# Stepwise substitutions in an antibody Fv against a polymerase beta nucleotidyltransferase domain-containing protein

Target, a bacterial protein or possibly one domain of it: MRRFGLEENDIQAICSVFARHPQVDQAILYGSRAKGDYKNGSDIDLTLLGSEDLTLKALYRIMDDIDDLLLPYTFDLSIFQHISDPDVIDHIRRVGVVFYEKGEVVPEPA

Starting Fv: VH: QVQLQESGPELVKPGASVKISCKASGYDDKLAMMSWVKQSNGKSLEWIGIINPNDGKANYNQKFKGKATLTVDQASSTAYMQLNSLTSEDSAVYYCVRSNPFRPKNIYWGQGTTLTVSS VL: DIVLTQSPSSIYASLGERVTLTCKASQDLKGQLNWFQQKPGKSPKTLIYRASKLKDGVPSRFSGGGSGQDYSLTISSLEFEDIGIYYCLQLGVDFLTFGGGTRLEIK

In silico complex, binder last:
């Protein structure tokens, strides 16, 4: 079953990376894959929410673990609390979908 | 955690306008929105409108368009609701509510502002 | 527009009784339904989020369930402090939707 233009096995692999990093509370998908107007090769735009331990150093380790999955996608990862552009924040609010949540099955979009 | 402090009770005459404030303090997130809610007869809840405190864009319940105007002052972290052309049917308790649909366990309510419209 | 219909509108129950409230939505909420309590003279507070998740500090006698359009809140054994009004709530991106409320009293 595909969600966001991604194979379910790929989604589970990405979520398993986040699960190994306990400072991550949520990952919110935004951009074209969240809106449903993606194309082949569209970025996977994810922003991470979490504890104060979710630092740039932690983000780079997470990015390394995702790269090790050897998936055929381009990822754009960020820490939500570091985003200052109000247009990006508004886009995430309008179209964002919870992709991963710590300790829970990821809920379907409402 | 977020705390919301509303302005105090108001007693006003029919036909007047009133402006109720809601000051937010404490940690908050950039995805949170501020709503205003009317509670009538100690039970009935009506959503009036919602405003994005980061850009001032508001969305209103159709019933309250023309009655309510929502604004924010980012510098003071304060949201405002103005109610116009007051009648006795506007007498109610008004709450500000701060919420984030991505984190629904983090819903914060003000203490309520009692508005009495009386001649 | 989403409509939330709560029932019953009032409950009169004895201490220790099991109490169940329902909330029916006009469309599938996919589990995105919250419950909150307003005690007499107090501001509302969240009890349950995402249909079944207890907020920290809420007594374990409260539980939530349901999916799709049909949701419920259960108090397994009623206590005096549970007197108040209970509401279901759906958080939209640019709106809020409330149920009509269920007033709970001790007989």
């Amino acid at each position: 079953m595909r969600r966001f233009g991604l194979e379910e096995n790929d989604i589970q692999a990405i979520c398993s990376v986040f699960a190994r990093h306990p400072q991550v509370d949520q990952a919110i998908l935004y951009g074209s894959r969240a809106k449903g107007d993606y194309k082949n090769g569209s970025d996977i735009d994810l922003t991470l929410l979490g504890s104060e331990d979710l630092t740039l150093k932690a983000l780079y380790r997470i990015m390394d673990d995702i790269d090790d999955l050897l998936l055929p996608y381009t990822f754009d990862l960020s820490i939500f609390q570091h985003i200052s552009d109000p247009d990006v924040i508004d886009h995430i609010r309008r179209v964002g979908v919870v992709f991963y949540e710590k300790g829970e099955v990821v809920p379907e979009p409402a | 955690q977020v705390q919301l402090q509303e302005s105090g009770p108001e007693l006003v005459k029919p036909g007047a306008s009133v402006k109720i404030s809601c000051k937010a303090s404490g940690y908050d997130d950039k995805l949170a929105m501020m709503s205003w809610v009317k509670q009538s007869n100690g039970k009935s809840l009506e959503w009036i409108g919602i405003i994005n405190p980061n850009d001032g864009k508001a969305n209103y319940n159709q019933k309250f368009k023309g009655k309510a105007t929502l604004t924010v002052d980012q510098a003071s972290s304060t949201a405002y609701m103005q109610l116009n052309s007051l009648t006795s049917e506007d007498s109610a308790v008004y709450y500000c509510v701060r919420s984030n649909p991505f984190r629904p366990k983090n819903i914060y309510w003000g203490q309520g502002t009692t508005l009495t419209v009386s001649s | 527009d989403i409509v939330l219909t709560q029932s019953p509108s009032s409950i009169y129950a004895s201490l220790g009784e099991r109490v169940t409230l329902t909330c029916k939505a006009s469309q599938d909420l996919k589990g995105q339904l919250n419950w909150f309590q307003q005690k007499p003279g107090k501001s509302p507070k969240t009890l349950i989020y995402r249909a079944s998740k207890l907020k920290d500090g809420v007594p374990s006698r409260f539980s939530g369930g349901g999916s799709g359009q049909d949701y419920s809140l259960t108090i397994s054994s009623l206590e005096f402090e549970d007197i108040g009004i209970y509401y279901c709530l759906q958080l939209g991106v640019d709106f809020l939707t409330f149920g009509g409320g269920t007033r709970l009293e001790i007989k």

HC and LC mark residues of the antibody's heavy and light chains, and residues without a prefix belong to the target. Numbering is sequential along each chain and follows no antibody scheme. All structures and outcomes here come from prediction, and binding has not been measured.

In the starting model, CDR-H1 lies against target helices bearing F80, Q81, I89 and R93. In CDR-H3, HC F102 packs against I28, R93 and G96 and makes a backbone hydrogen bond to Q26. CDR-L2 faces the acidic pair E101 and E104, while CDR-L3 reaches R93. Each step is made on and compared with the reference, the best design up to that point, which is initially the starting Fv.

## 1. HC K30I

HC K30, in CDR-H1, packs against F80 and I89 and hydrogen-bonds to the backbone of I83. With isoleucine here, the design is inferior by the score, and the reference stays. The variant cannot be placed on the target with confidence. Lysine probably suits the position because it combines a long aliphatic stem for packing with an amine for hydrogen bonding, and isoleucine offers only a shorter hydrocarbon group.

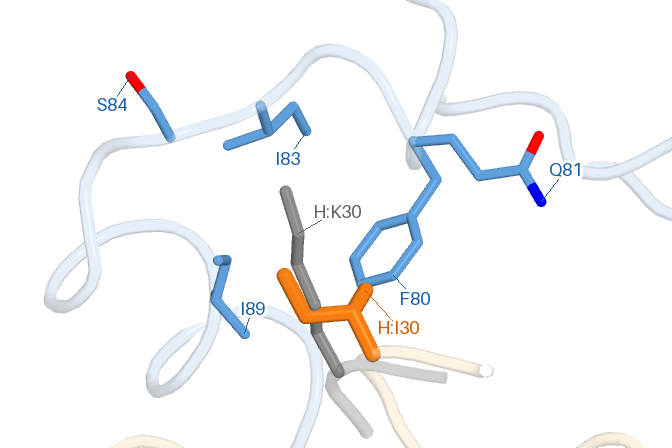
HC K30I near F80, I83 and I89, with the old side chain in gray, the new one in orange and target residues in blue. Throughout, dashed lines are the polar contacts of just the one model drawn; only those that persist from model to model count as bonds in the text.

## 2. HC L31Y and LC Y49S

HC L31, in CDR-H1, packs against F80 and R93, while the framework residue LC Y49 only grazes E104. The double substitution is inferior by the score and is discarded. No reliable pose emerges. Tyrosine may crowd the space that leucine fills, and serine removes a ring beside CDR-L2, but this step cannot separate the two effects.

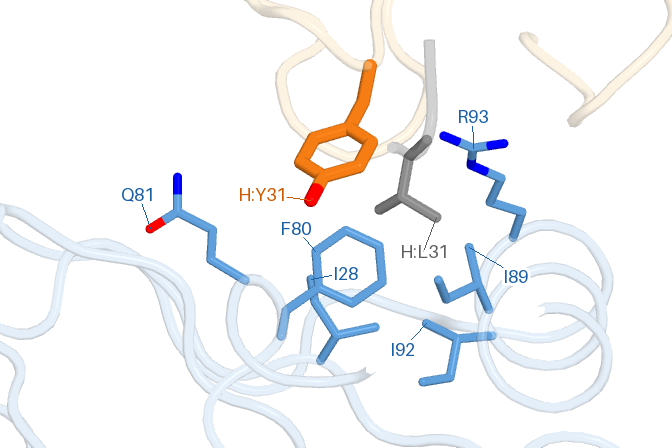
HC L31Y with target residues including I28, F80, I92 and R93.

## 3. HC L31Y

The substitution of HC L31, which contacts F80 and R93, is now made alone. By the score, this variant is also inferior to the reference, and its placement is again uncertain. Tyrosine is therefore enough to cause a loss, plausibly because its rigid ring and hydroxyl fit poorly where leucine sits. The effect of LC Y49S alone remains unknown.

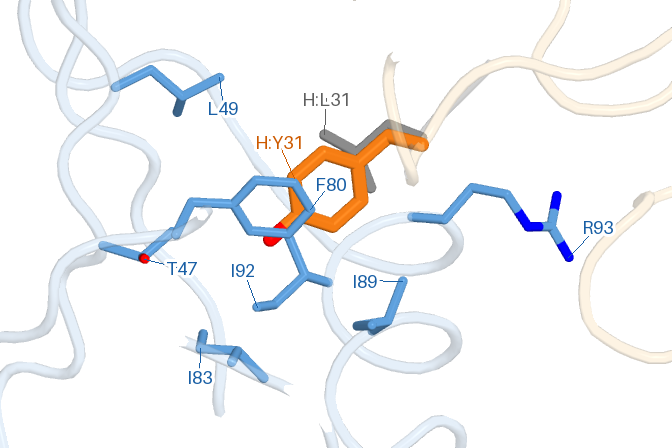
HC L31Y laid onto the earlier design's pose, near L49, F80, I89 and R93.

## 4. HC R103L

HC R103, in CDR-H3, packs against the target's strand residue L49. Leucine in its place gives a design that is inferior by the score, and arginine is retained. The model yields no dependable arrangement of the complex. Although L49 is hydrophobic, the acidic D25 also lies nearby, so arginine's length and charge may suit these surroundings better than a short nonpolar group.

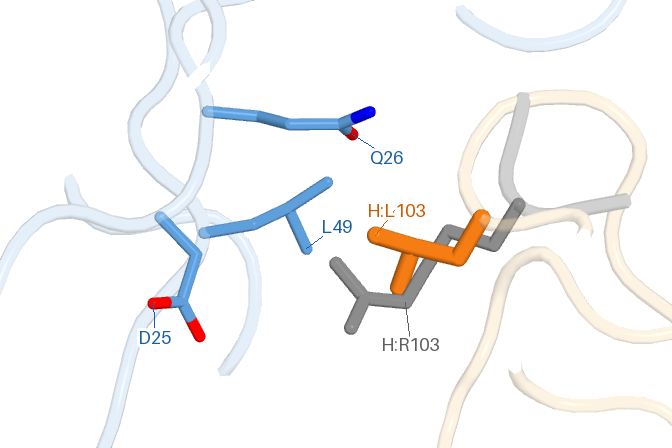
HC R103L near D25, Q26 and L49.

## 5. LC R50W

LC R50, in CDR-L2, forms salt bridges with E101 and E104. The tryptophan variant is superior by the score and becomes the reference.

LC W50 packs against E101, E104 and P107. Elsewhere, HC R103 gains a salt bridge with E101, LC K30 gains packing against A110, and HC Y27 loses its hydrogen bond to Q81. The broad indole ring probably helps by covering the proline and the aliphatic parts of the glutamates, while E101 still finds a charged partner. Exposed salt bridges often contribute little, since water solvates both charges well.

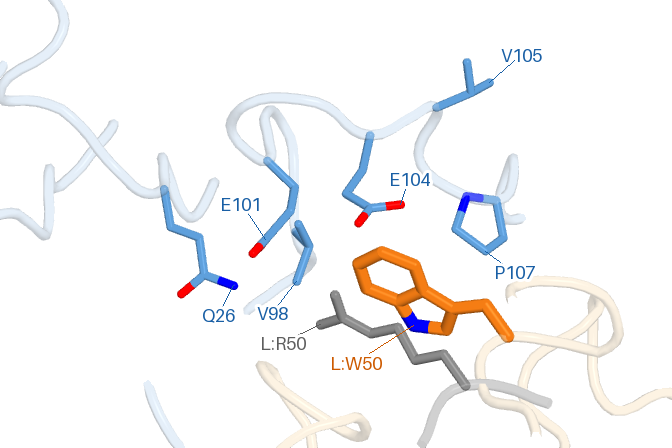
LC R50W near V98, E101, E104 and P107.

## 6. LC W50K

LC W50 rests on E101, E104 and P107, and lysine returns a positive charge to this position. The result is far inferior by the score, so tryptophan stays. The variant has no trustworthy pose. With both basic residues falling behind tryptophan, the position appears to need a wide packing surface more than a charge complementary to the glutamates.

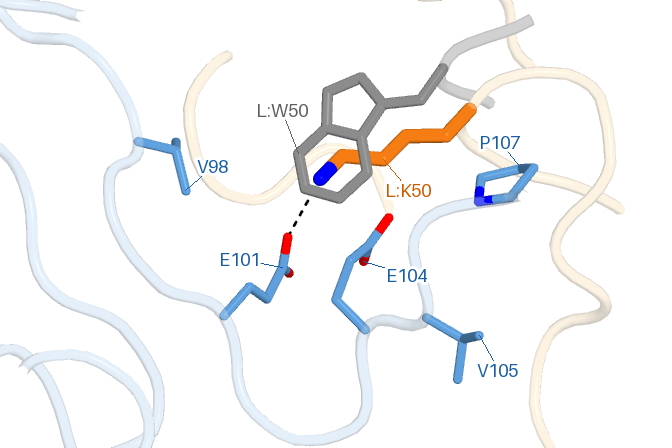
LC W50K near V98, E101, E104 and P107.

## 7. HC K30V

In the current reference, HC K30 packs against F80 and hydrogen-bonds to the backbones of Q81 and I83. Substituting valine makes the design far inferior by the score, and the reference is unchanged. Its position on the target is unresolved. Like isoleucine, valine is β-branched and has no side-chain donor, which supports the inference that lysine's reach and amine matter here.

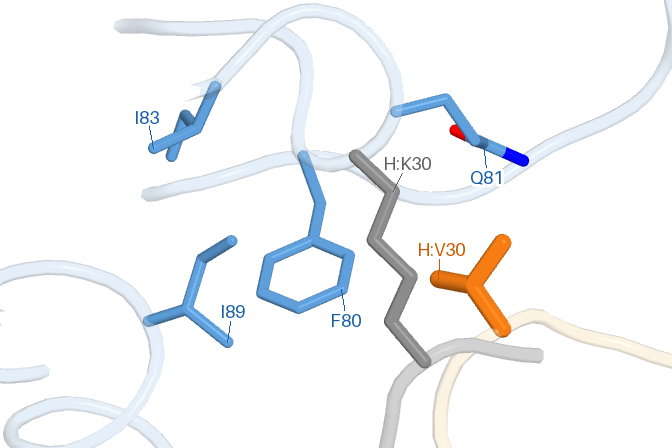
HC K30V near F80, Q81, I83 and I89.

## 8. LC K53H

LC K53, in CDR-L2, makes only marginal contact with E104 and V105. By the score, the histidine variant is far superior, and it is carried forward.

LC H53 packs against both residues and hydrogen-bonds to the backbone of V105, while LC W50 gives up its packing on E104. The compact imidazole ring probably fits this target loop more closely than a flexible lysine, placing a polar atom where the backbone can pair with it. For a second time in CDR-L2, a ring outperforms a basic side chain beside a glutamate.

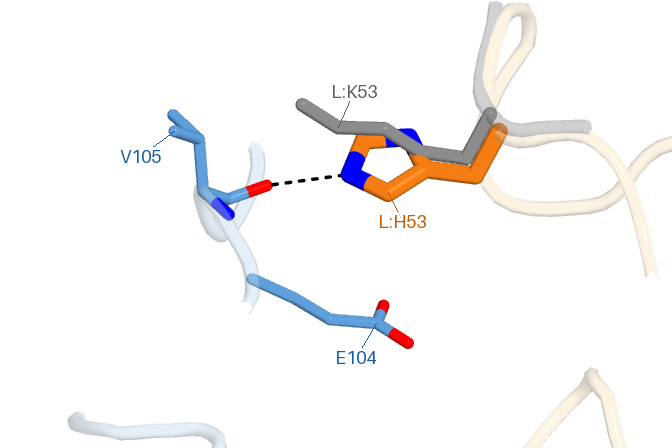
LC K53H next to E104 and V105.

## 9. HC N52D

HC N52, in CDR-H2, lightly touches R93. Aspartate, similar in shape but negatively charged, proves far inferior by the score and is not kept.

HC D52 forms a salt bridge with R93 but also sits close to the like charge of D90. HC K30 gains a backbone hydrogen bond to R93, whereas the light chain loses two links to that arginine: the backbone hydrogen bond from LC V93 and the salt bridge from LC D94. The new acid probably draws R93 away from CDR-L3 while adding repulsion from D90.

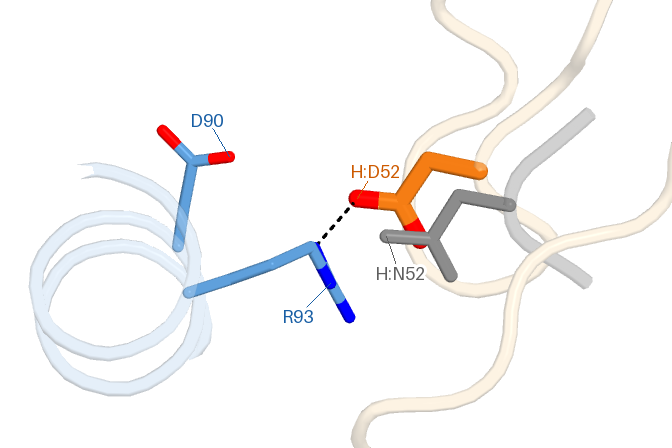
HC N52D near D90 and R93.

## 10. HC L31I and LC D28T

HC L31 packs against F80 and R93, and LC D28, in CDR-L1, has no persistent target contact. Together, the substitutions are inferior by the score, and neither is adopted. HC I31 touches the same two residues, and LC T28 likewise makes no lasting contact, so the contacts do not explain the loss. Altered branching at HC 31 or a change in CDR-L1 could be responsible.

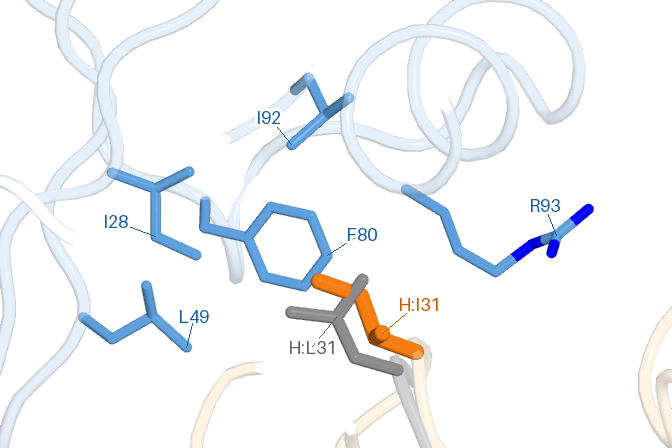
HC L31I near I28, L49, F80 and R93.

## 11. LC K30N and LC H53K

LC K30, in CDR-L1, packs against P109 and A110 at the target's C-terminal end. LC H53 packs against E104 and V105 and bonds to the V105 backbone. The score places the double variant as far inferior, leaving the reference intact. No convincing complex is predicted. Reversing the substitution of step 8 probably accounts for at least part of the loss, while the contribution of LC K30N is not isolated.

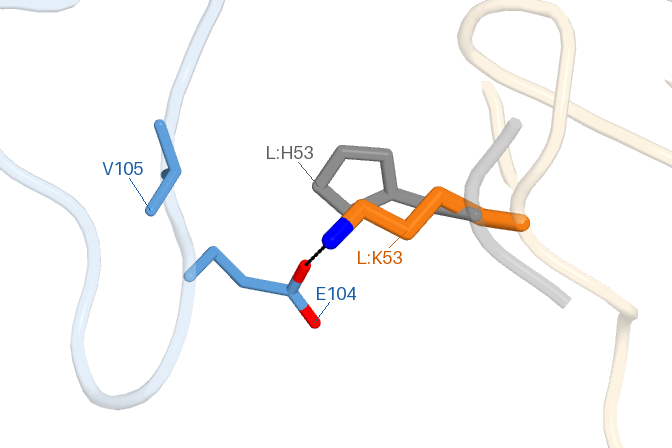
LC H53K next to E104 and V105.

## 12. LC V93A

LC V93, in CDR-L3, makes a backbone hydrogen bond to the target's R93 and packs against R94. The smaller alanine is superior by the score, and this design becomes the reference. LC A93 keeps the hydrogen bond, which needs no particular side chain, but shows no packing against R94 in this model. No added contact explains the gain, though less bulk may let the loop settle more easily against the helix.

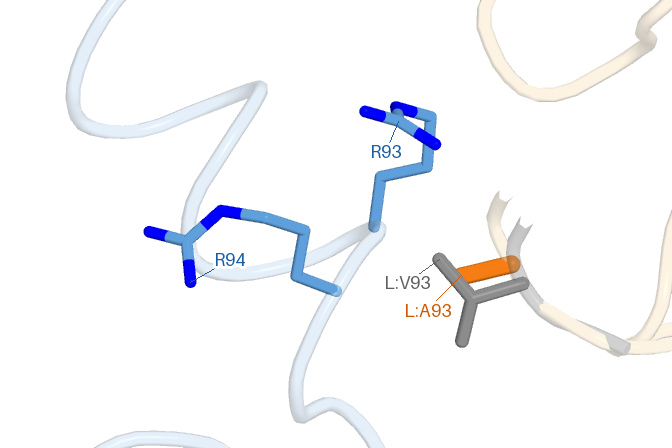
LC V93A next to the target's R93 and R94.

## 13. HC S99T

HC S99, in CDR-H3, makes no consistent contact with the target. The threonine variant is comparable to the reference by the score, and serine is kept. HC T99 does not engage the target either, so the extra methyl group seems to be tolerated without adding anything.

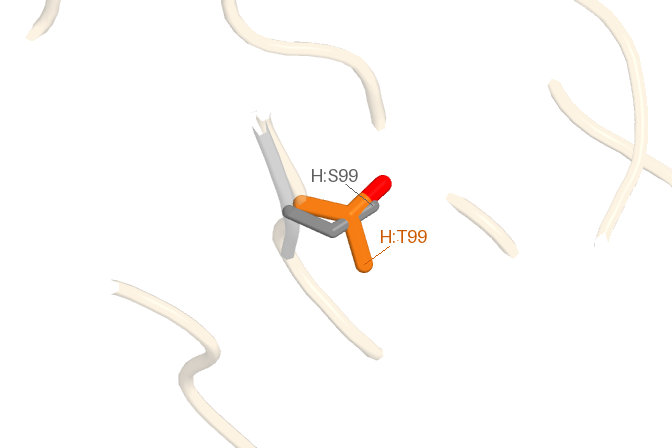
HC S99T, with no target residue close enough to be drawn.

## 14. HC L31K

Lysine replaces HC L31, which still packs against F80 and R93. This design is far inferior by the score and is set aside. The prediction does not settle on a credible pose. Lysine would bring a positive charge into largely hydrophobic surroundings and close to R93. Taken with the tyrosine result, this suggests that the position prefers a nonpolar side chain of moderate size.

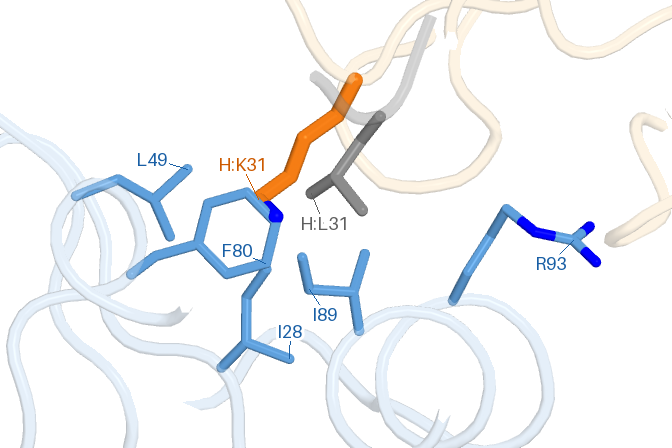
HC L31K laid onto the earlier design's pose, near I28, F80, I89 and R93.

## 15. HC D55S and HC P101V

Neither HC D55, in CDR-H2, nor HC P101, in CDR-H3, has a stable target contact in the reference. The combination is superior by the score and is adopted.

HC S55 remains without steady contact, and HC V101 just brushes R93, which explains little. Serine removes an acid that lay near D90 in the starting model, and valine may relax the backbone next to HC F102. Either could contribute, and neither is tested alone.

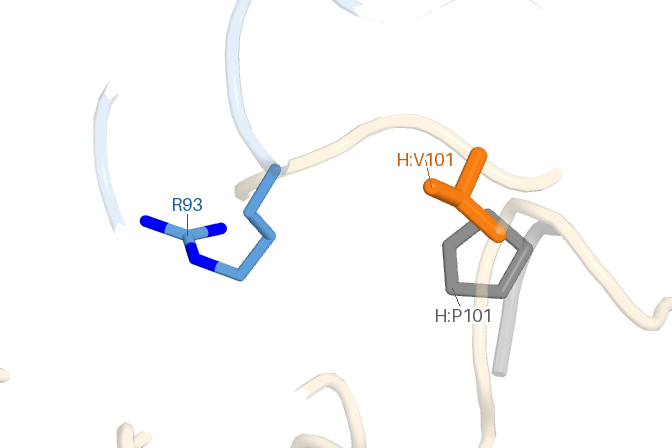
HC P101V near R93.

## The resulting design

The best design overall comes from step 15 and carries HC D55S, HC P101V, LC R50W, LC K53H and LC V93A. It is far superior to the starting Fv by the score, and its interface is predicted with confidence.

Final Fv: VH: QVQLQESGPELVKPGASVKISCKASGYDDKLAMMSWVKQSNGKSLEWIGIINPNSGKANYNQKFKGKATLTVDQASSTAYMQLNSLTSEDSAVYYCVRSNVFRPKNIYWGQGTTLTVSS VL: DIVLTQSPSSIYASLGERVTLTCKASQDLKGQLNWFQQKPGKSPKTLIYWASHLKDGVPSRFSGGGSGQDYSLTISSLEFEDIGIYYCLQLGADFLTFGGGTRLEIK

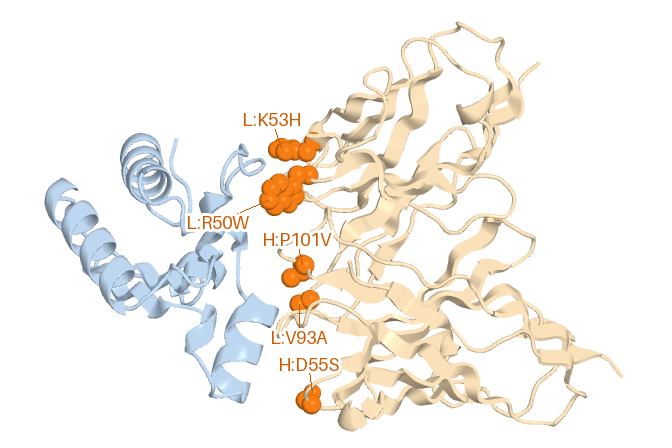
The whole final complex, with the target in pale blue, the binder in pale orange and side chains that differ from the start as orange spheres.

## What the predictions favor for this target

On the helical side, the predictions favor a long hydrogen-bond donor at HC 30, where lysine lies against F80 and reaches the I83 backbone, and leucine at HC 31 against F80 and R93. R93 is a hub, also contacted by HC M33, the LC A93 backbone and LC D94. Alanine is preferred to valine at LC 93 and does pack against R94 in the final model. HC F102 packs against I28, I92, R93, G96 and V98, although it is never varied.

On the acidic side, the predictions favor rings in CDR-L2: tryptophan at LC 50 against V98, E101 and P107, and histidine at LC 53 against E104 and the V105 backbone. Charge pairing comes from CDR-H3, where HC R103 meets E101 and HC K105 meets E104, and LC Y49 adds a hydrogen bond to E104.

The predictions disfavor β-branched hydrophobic residues at HC 30, tyrosine or lysine at HC 31, leucine at HC 103, aspartate at HC 52 near D90, and basic residues in place of the CDR-L2 rings. At this site, an opposite charge is expected to help only if it preserves close packing and the contacts already in place.